User: The target is a DNA-binding response regulator from Balneolaceae.

Target sequence: MLKIILVDDHQVFVQGLEALLSRSNDIEVMKTFNSGLDLMRFLADGDLPDVLFLDIEMGATNGVEVAENVLLQYPSVKVIMLSTYFSEDFVSRLMESGISGYLLKSTGFTELKDSIKKVAEGSFAFSPEVMEVIVGGYKDSSESKDSQKRDTISGQLTDREVELIKLIGEELTMKEIADKIFLSEHTVKTHRKNIMAKLDVKNTAGMIKKAFILGLIE

Starting minibinder: MSFEKLIQMIRFFIEYAERKGLYNLARRLRALLQEVIEYDAQGGGDDDLATLFRMFRRLMYELKNPNQ

In silico complex, binder last:
Amino acid sequence: MLKIILVDDHQVFVQGLEALLSRSNDIEVMKTFNSGLDLMRFLADGDLPDVLFLDIEMGATNGVEVAENVLLQYPSVKVIMLSTYFSEDFVSRLMESGISGYLLKSTGFTELKDSIKKVAEGSFAFSPEVMEVIVGGYKDSSESKDSQKRDTISGQLTDREVELIKLIGEELTMKEIADKIFLSEHTVKTHRKNIMAKLDVKNTAGMIKKAFILGLIE
Amino acid sequence: MSFEKLIQMIRFFIEYAERKGLYNLARRLRALLQEVIEYDAQGGGDDDLATLFRMFRRLMYELKNPNQ
Repeated sequence: MLKIILVDDHQVFVQGLEALLSRSNDIEVMKTFNSGLDLMRFLADGDLPDVLFLDIEMGATNGVEVAENVLLQYPSVKVIMLSTYFSEDFVSRLMESGISGYLLKSTGFTELKDSIKKVAEGSFAFSPEVMEVIVGGYKDSSESKDSQKRDTISGQLTDREVELIKLIGEELTMKEIADKIFLSEHTVKTHRKNIMAKLDVKNTAGMIKKAFILGLIE
Repeated sequence: MSFEKLIQMIRFFIEYAERKGLYNLARRLRALLQEVIEYDAQGGGDDDLATLFRMFRRLMYELKNPNQ
């Protein structure tokens, strides 16, 4: 028996969804709320759901902040956002907080039911529009040149440093690398130290592994 | 966020990448998964977890190839 809570201030929607879900033998709607405050008071009594459906817009209450608080205080609760809205900022914050899903209210009821079961088993449920944001579907070569991601680890590396990482991964000596890029061995070693510091690695093997993970090398 | 949750999330996106034919992304996500498992086994803290999640987000943005 999977226990769920619904939190949304659109009463007709909540009542319809509750009625549909209550027809399932393996799903119980424990409670419904129209405010984050009432939800948080209920959870504090220790009667936790398996899955929480949470709307973003509940009048004056920000559902993103409610979700973040639930995930921080009650990490066993699986949170699925169910809303008419999403934005890149909301998705980014919620992913970092550990949400289990983000579905648009246009999602059919059969899919909502399937999503509860998937999420309870440790999987995730995202509407296609949200998946495109998570996977970074807006990346453009012209925008990547502007590098709004300069605060990332790879964004702190120069093109010369990335070139050097590639050469180090080819099993060349420092002399061979230096000759290839027309620098002294001393200068190459200095660049290597700077790269290791930027990547927070202790040795060349660690540098190559992290560079592979970050997509800097093949 | 917890190490367990991040592990589950990376596994989910490995399966997604494989279904979409994004095999380079899947390969790099598998390497990241191994790093996360190792940090968890060594008792890694919140700063380690935040760094590993940032690496995950970078993989999802920069290695996506819609043409594969």

All structures and binding effects here are computational predictions, not experimental measurements.

What does Lys5Tyr + Arg57Asn do to the binder?

Model: It is expected to reduce affinity. In helix 1, Tyr5 trades lysine's hydrogen bonds to target Gly98 and Ser100 for bonds to the Met95 and Ile99 backbone. In helix 3, Asn57 still hydrogen-bonds to target Ser92 but no longer packs against it. The binder shifts, and the starting design stays.

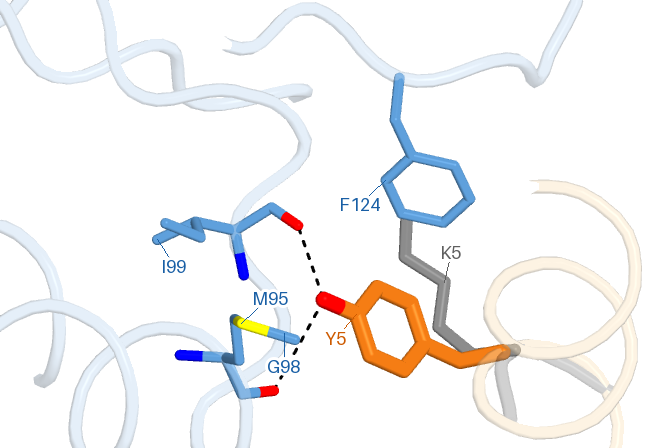
Lys5Tyr beside target Met95, Gly98, Ile99 and Phe124, with the old side chain gray, the new one orange and the target blue. Here and below, any dashes link polar atoms that lie close in one sampled model; the description keeps to bonds found in a majority of the models.

User: And Phe12Met + Met60Gln?

Model: Predicted binding is weaker. Met12, in helix 1, still meets target Phe124 and Phe126 but swaps Met131 for Met95. Gln60, in helix 3, hydrogen-bonds to the backbone of target Val135 instead of packing against it. The binder moves, losing its Met1 contact with target Glu96.

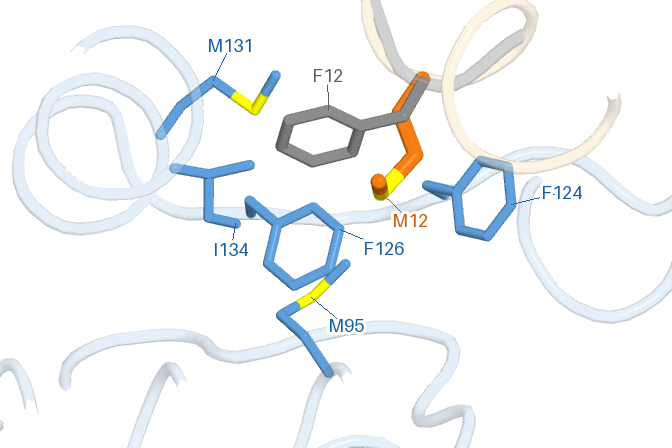
Phe12Met near target Met95, Phe124, Phe126 and Met131.

User: What about Met60Leu + Tyr61Arg?

Model: This pair is predicted to be beneficial and becomes the best design so far. Leu60 packs against target Ile134, where methionine met Val135. Tyr61 only grazed target Glu88, whereas Arg61 forms a salt bridge with it. Pairing opposite charges plausibly helps, though either mutation could be responsible.

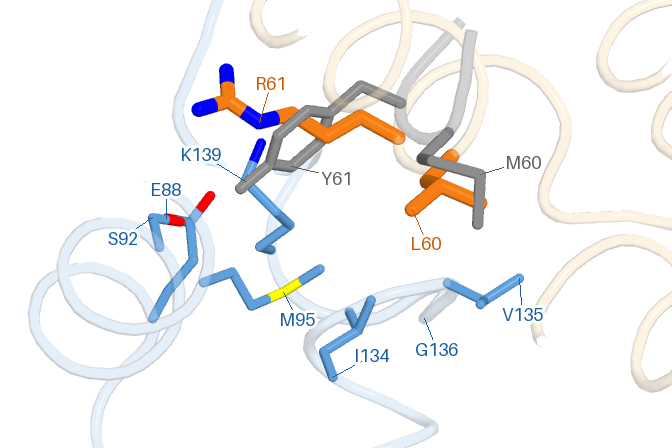
Tyr61Arg and Met60Leu with target Glu88, Ile134 and Val135.

User: How does Glu35Asp + Phe53Tyr fare on that design?

Model: It scores below the best design so far. In helix 2, the shorter Asp35 loses glutamate's salt bridge to target Lys209 and its contact with Ile213. Tyr53, in helix 3, stays against target Met95 and Glu96 and adds a hydrogen bond to the Glu96 backbone, but the binder shifts and other helix 2 contacts with target Phe212 go.

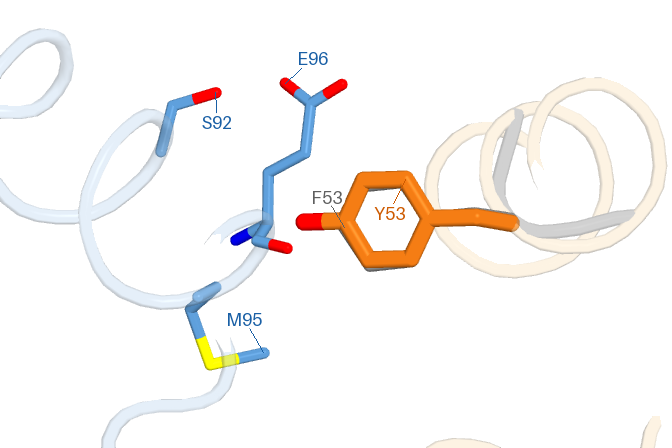
Phe53Tyr beside target Ser92, Met95 and Glu96.

User: What happens with Arg27Tyr + Leu60Phe?

Model: Predicted affinity is lower. Arg27, in helix 2, lay against target Phe212 and paired with Glu218; uncharged Tyr27 finds no lasting partner. The bulkier Phe60 meets target Val135 instead of Ile134, and the binder repositions.

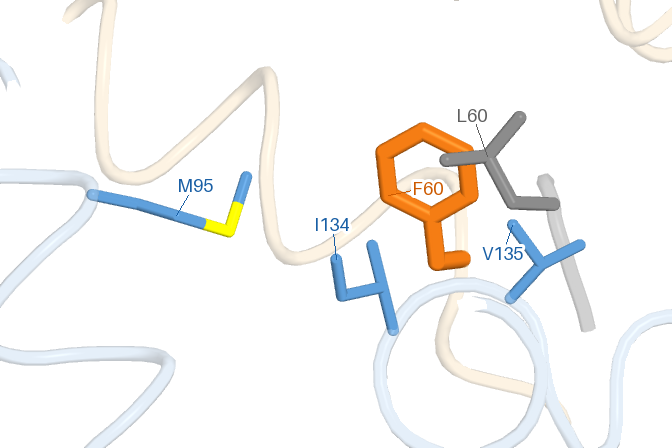
Leu60Phe near target Met95, Ile134 and Val135.

User: And Leu63Gly + Lys64Arg?

Model: This is expected to enhance affinity, and it is carried forward as the best design so far. Leu63, at the end of helix 3, had no stable contact, while Gly63 brushes target Gly136 and Gly137. In the following loop, Lys64 lay against target Asp140; Arg64 instead rests on Gly136 and makes a backbone-to-backbone hydrogen bond with it. Glycine may let the two chains approach closely. As the binder shifts, helix 2 releases target Phe212, so that contact appears dispensable.

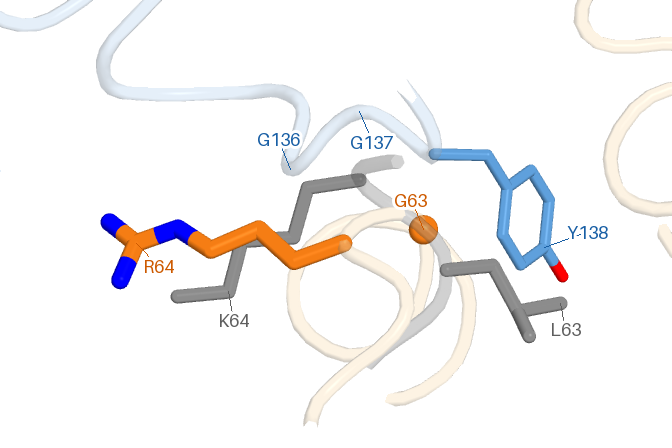
Lys64Arg and Leu63Gly beside target Gly136, Gly137 and Tyr138.

User: What does Arg28Met + Phe53Leu do?

Model: Predicted binding is much weaker. Position 28, in helix 2, goes from no stable contact to grazing target Tyr138. Leu53 keeps target Glu96 but loses Met95, perhaps lacking the ring's reach. The binder moves, breaking Arg57's bonds to target Glu88 and Ile134 and Arg64's to Gly136.

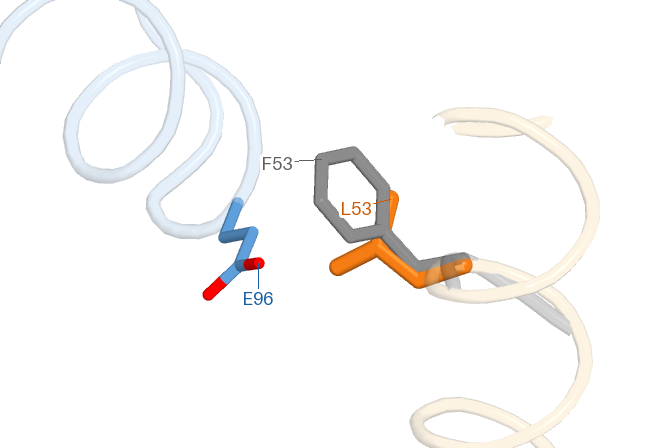
Phe53Leu beside target Glu96.

User: How about Arg61Tyr + Gly63Leu?

Model: Restoring these starting residues is predicted to be deleterious. Tyr61 touches target Glu88 and Ser147 but cannot form the salt bridge, and Leu63 has no steady partner. Helix 2 regains contacts, while binder residues 60 and 64 lose their backbone bonds to target Gly136, which suggests the latter site matters more.

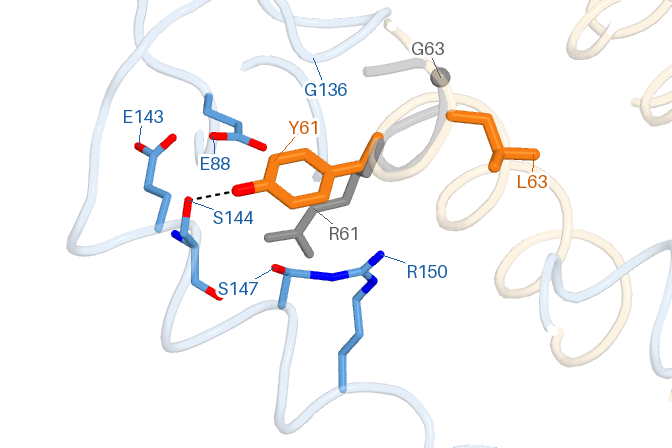
Arg61Tyr and Gly63Leu with target Glu88, Gly136 and Ser147.

User: And Lys5Arg + Arg61Trp?

Model: The variant scores below the best design so far. Arg5 keeps target Ser100 and Phe124, exchanges Gly98 for Gly122, and still sits near the like-charged Lys78. Trp61 lies against target Glu88 and Ile134 without a charge to offer. In the shifted complex, binder Arg57 also loses its Glu88 salt bridge.

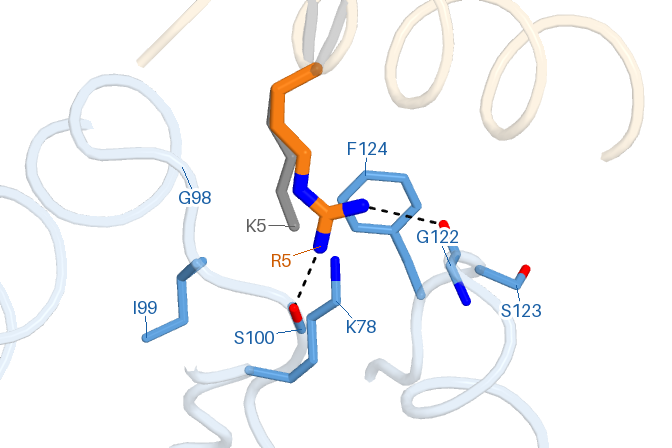
Lys5Arg near target Lys78, Gly98, Ser100, Gly122 and Phe124.

User: What about Tyr16Arg + Leu60Asn?

Model: It is expected to reduce affinity sharply. Tyr16, in helix 1, covered target Met131 and Val135, and Leu60 met Ile134. No reliable binding arrangement emerges for the variant, so its contacts are unknown. Putting a charged and a polar side chain against this greasy surface is a plausible cause.

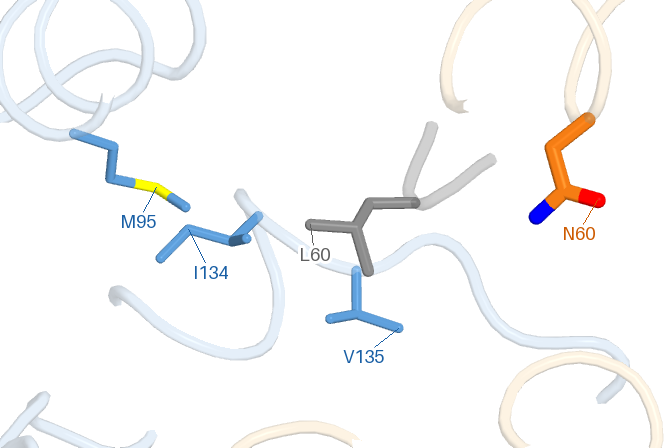
Leu60Asn laid onto the earlier design's pose, near target Met95, Ile134 and Val135.

User: How does Leu25Lys + Phe56Tyr do?

Model: Predicted affinity is far lower. Lys25, in helix 2, presses against target Val135, which leucine only skimmed. Tyr56, in helix 3, meets target Met95 as phenylalanine did. Both bring polar groups toward nonpolar residues, which may be costly. The binder shifts, and Arg57 and Arg64 lose their bonds to target Glu88, Ile134 and Gly136.

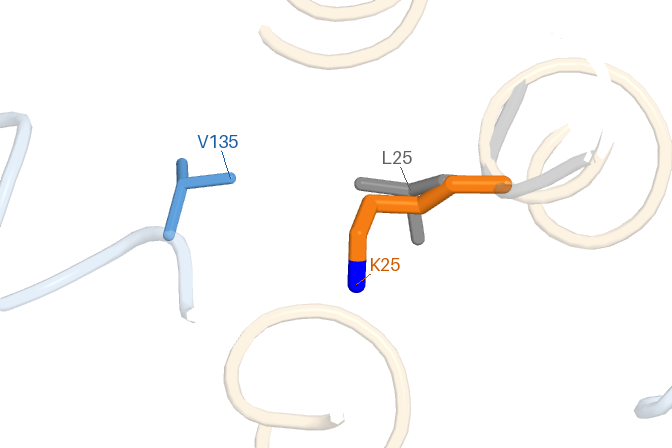
Leu25Lys beside target Val135.

User: And Ala50Val + Leu60Thr?

Model: This is predicted to be neutral, so the best design so far stays. In helix 3, Val50 just grazes target Glu96, as alanine did. Thr60 loses the packing against target Ile134 but keeps the backbone bond to Gly136, suggesting that leucine's side-chain contact is not essential.

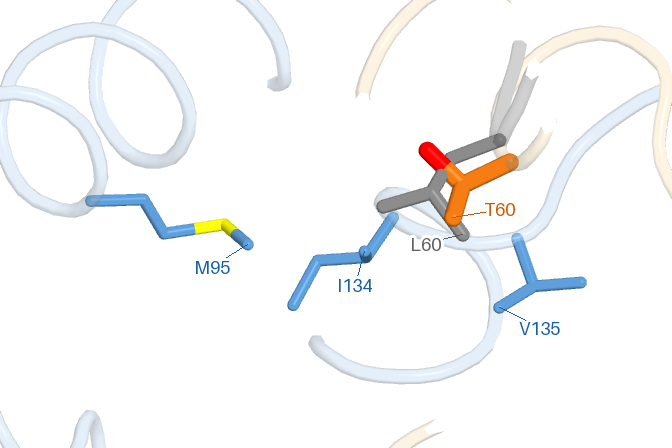
Leu60Thr near target Met95, Ile134 and Val135.

User: What does Lys5Glu + Arg61Gln do?

Model: Predicted binding is weaker. A negative charge might seem suited to the nearby target Lys78, but Glu5 forms no bridge, loses the Gly98 and Ser100 hydrogen bonds and only brushes Phe124. Gln61 bonds to the backbone of target Val133 and Ile134 instead of pairing with Glu88, and binder Arg57 loses its bridge too.

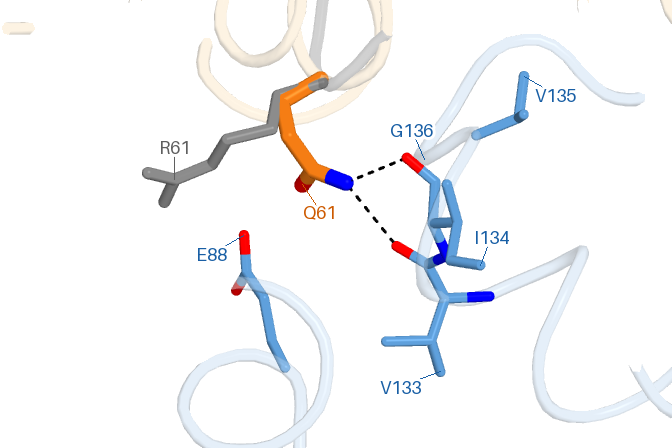
Arg61Gln with target Glu88, Val133 and Ile134.

User: And Lys5Asp + Arg61Phe?

Model: This pair scores far below the best design so far. Asp5 likewise gives up lysine's hydrogen bonds and hardly reaches target Phe124. Phe61 packs against target Glu88, Ser92, Met95 and Ile134, but the binder moves, both Glu88 salt bridges vanish, and Leu60 loses its bond to target Gly136. Broader packing does not seem to make up for those polar links.

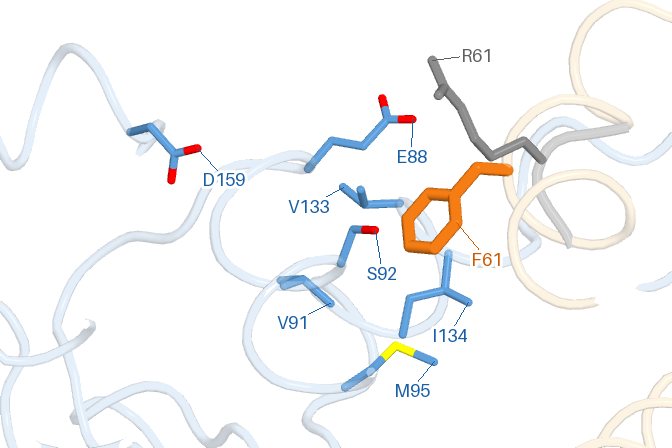
Arg61Phe among target Glu88, Ser92, Met95 and Ile134.

User: What happens with Met1Thr + Phe13Tyr?

Model: It is predicted to be strongly deleterious. The N-terminal Met1 rested on target Glu96, and Phe13, in helix 1, nestled among target Met95, Phe126, Met131, Ile134 and Val135. The variant cannot be placed with confidence. Burying a hydroxyl in that hydrophobic patch may be the problem, though the Met1 mutation could contribute.

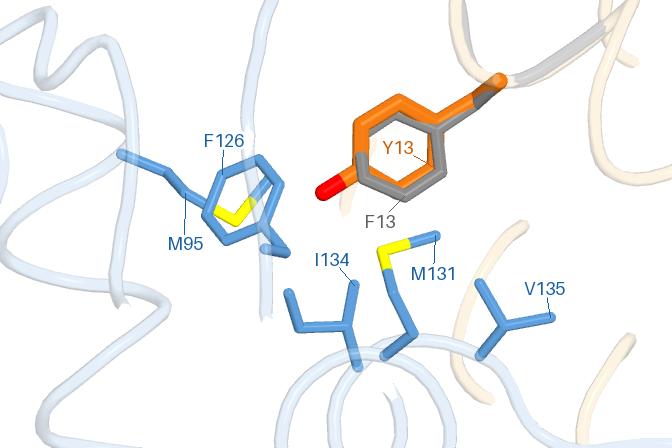
Phe13Tyr laid onto the earlier design's pose, among target Met95, Phe126, Met131, Ile134 and Val135.

User: How about Phe12Ile + Leu60His?

Model: Predicted affinity drops steeply. Phe12 lay against target Phe124, Phe126 and Met131, and Leu60 against Ile134. With no trustworthy arrangement for the variant, new contacts cannot explain the result. Branched isoleucine may be a poor substitute for a flat ring among the target's aromatics.

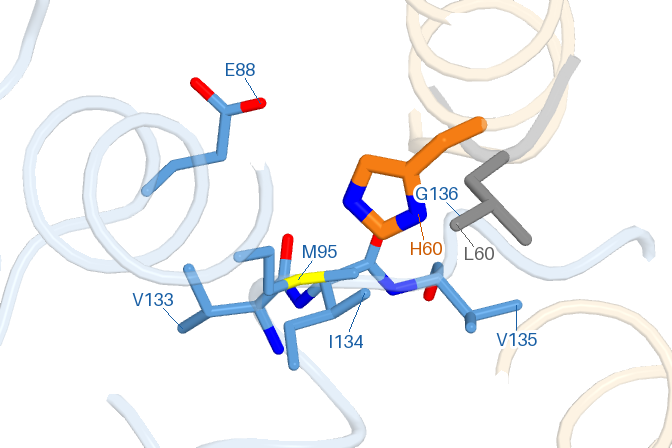
Leu60His laid onto the earlier design's pose, near target Ile134, Val135 and Gly136.

User: And Met1His + Phe13Trp?

Model: This is expected to reduce affinity. His1 loses methionine's contact with target Glu96. Trp13 keeps most of the hydrophobic patch but misses target Phe126. The larger ring may displace the binder, whose Arg57 and Arg64 lose their hydrogen bonds to target Ile134 and Gly136, although Arg57 gains a bridge to Asp89.

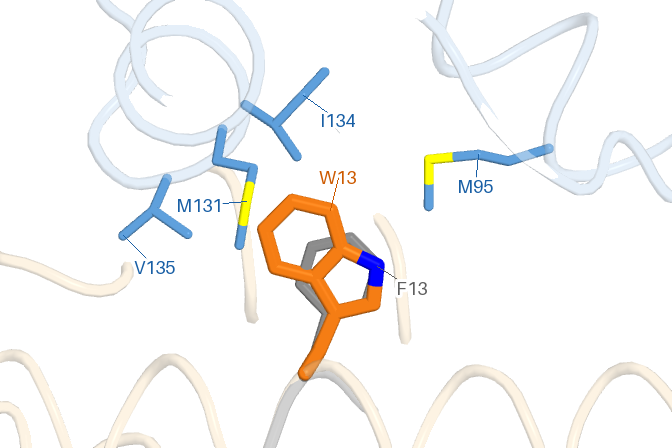
Phe13Trp among target Met95, Met131, Ile134 and Val135.

User: What does Phe12Tyr + Leu60Phe do?

Model: It scores below the best design so far. Tyr12 keeps target Phe124, Phe126 and Met131. Phe60 meets target Ile134 and Val135 but loses the backbone bond to Gly136. Its bulk may push helix 3 aside, since Arg61 also loses target Glu88 and Arg64 its Gly136 bond.

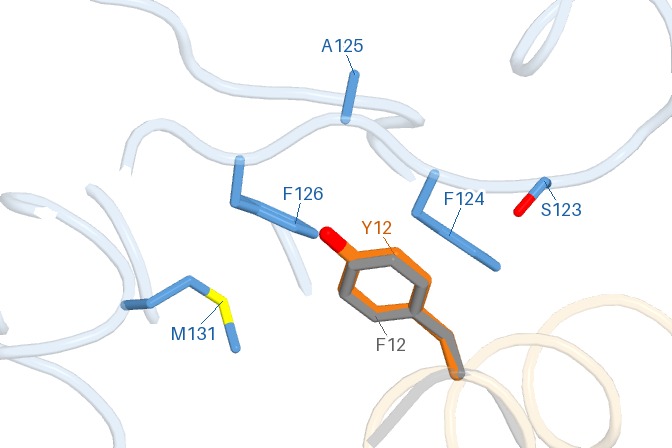
Phe12Tyr beside target Phe124, Phe126 and Met131.

User: Which design is best overall, and what does this target want?

Model: The best carries Met60Leu + Tyr61Arg + Leu63Gly + Lys64Arg. Its predicted binding is much stronger than the starting design's, and its interface is modelled with confidence.

Final sequence: MSFEKLIQMIRFFIEYAERKGLYNLARRLRALLQEVIEYDAQGGGDDDLATLFRMFRRLLREGRNPNQ

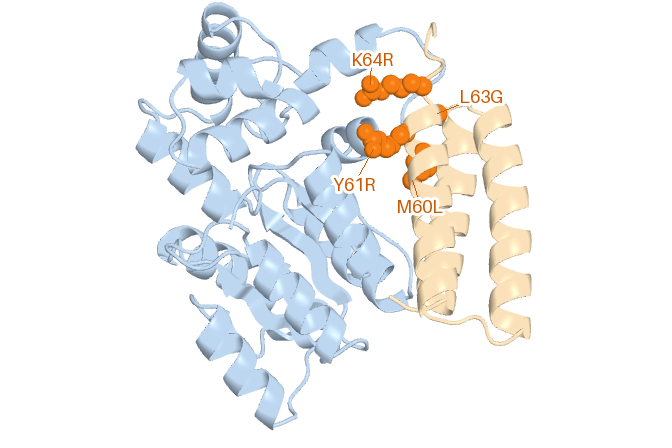
The whole final complex, target pale blue and binder pale orange, with side chains that differ from the start as orange spheres.

Mutations came in pairs, so individual preferences are inferences. The predictions favor a hydrophobic center: binder Met9, Phe12, Phe13 and Tyr16 covering target Met95, Phe124, Phe126, Met131, Ile134 and Val135, with binder Phe53 and Phe56 also on Met95.

Around it, they favor Lys5 hydrogen-bonding to target Gly98 and Ser100, and arginines at binder positions 57 and 61 pairing with target Glu88. Gly63 with Arg64, and leucine or threonine at 60, suit close backbone contact with target Gly136. Helix 2's contacts with the target's C-terminal region appear expendable.

The predictions argue against replacing Phe12 or Phe13, even with similar rings, adding polar groups against the hydrophobic patch, placing acids at binder position 5, putting rings or amides at 60, or removing the positive charge at 61.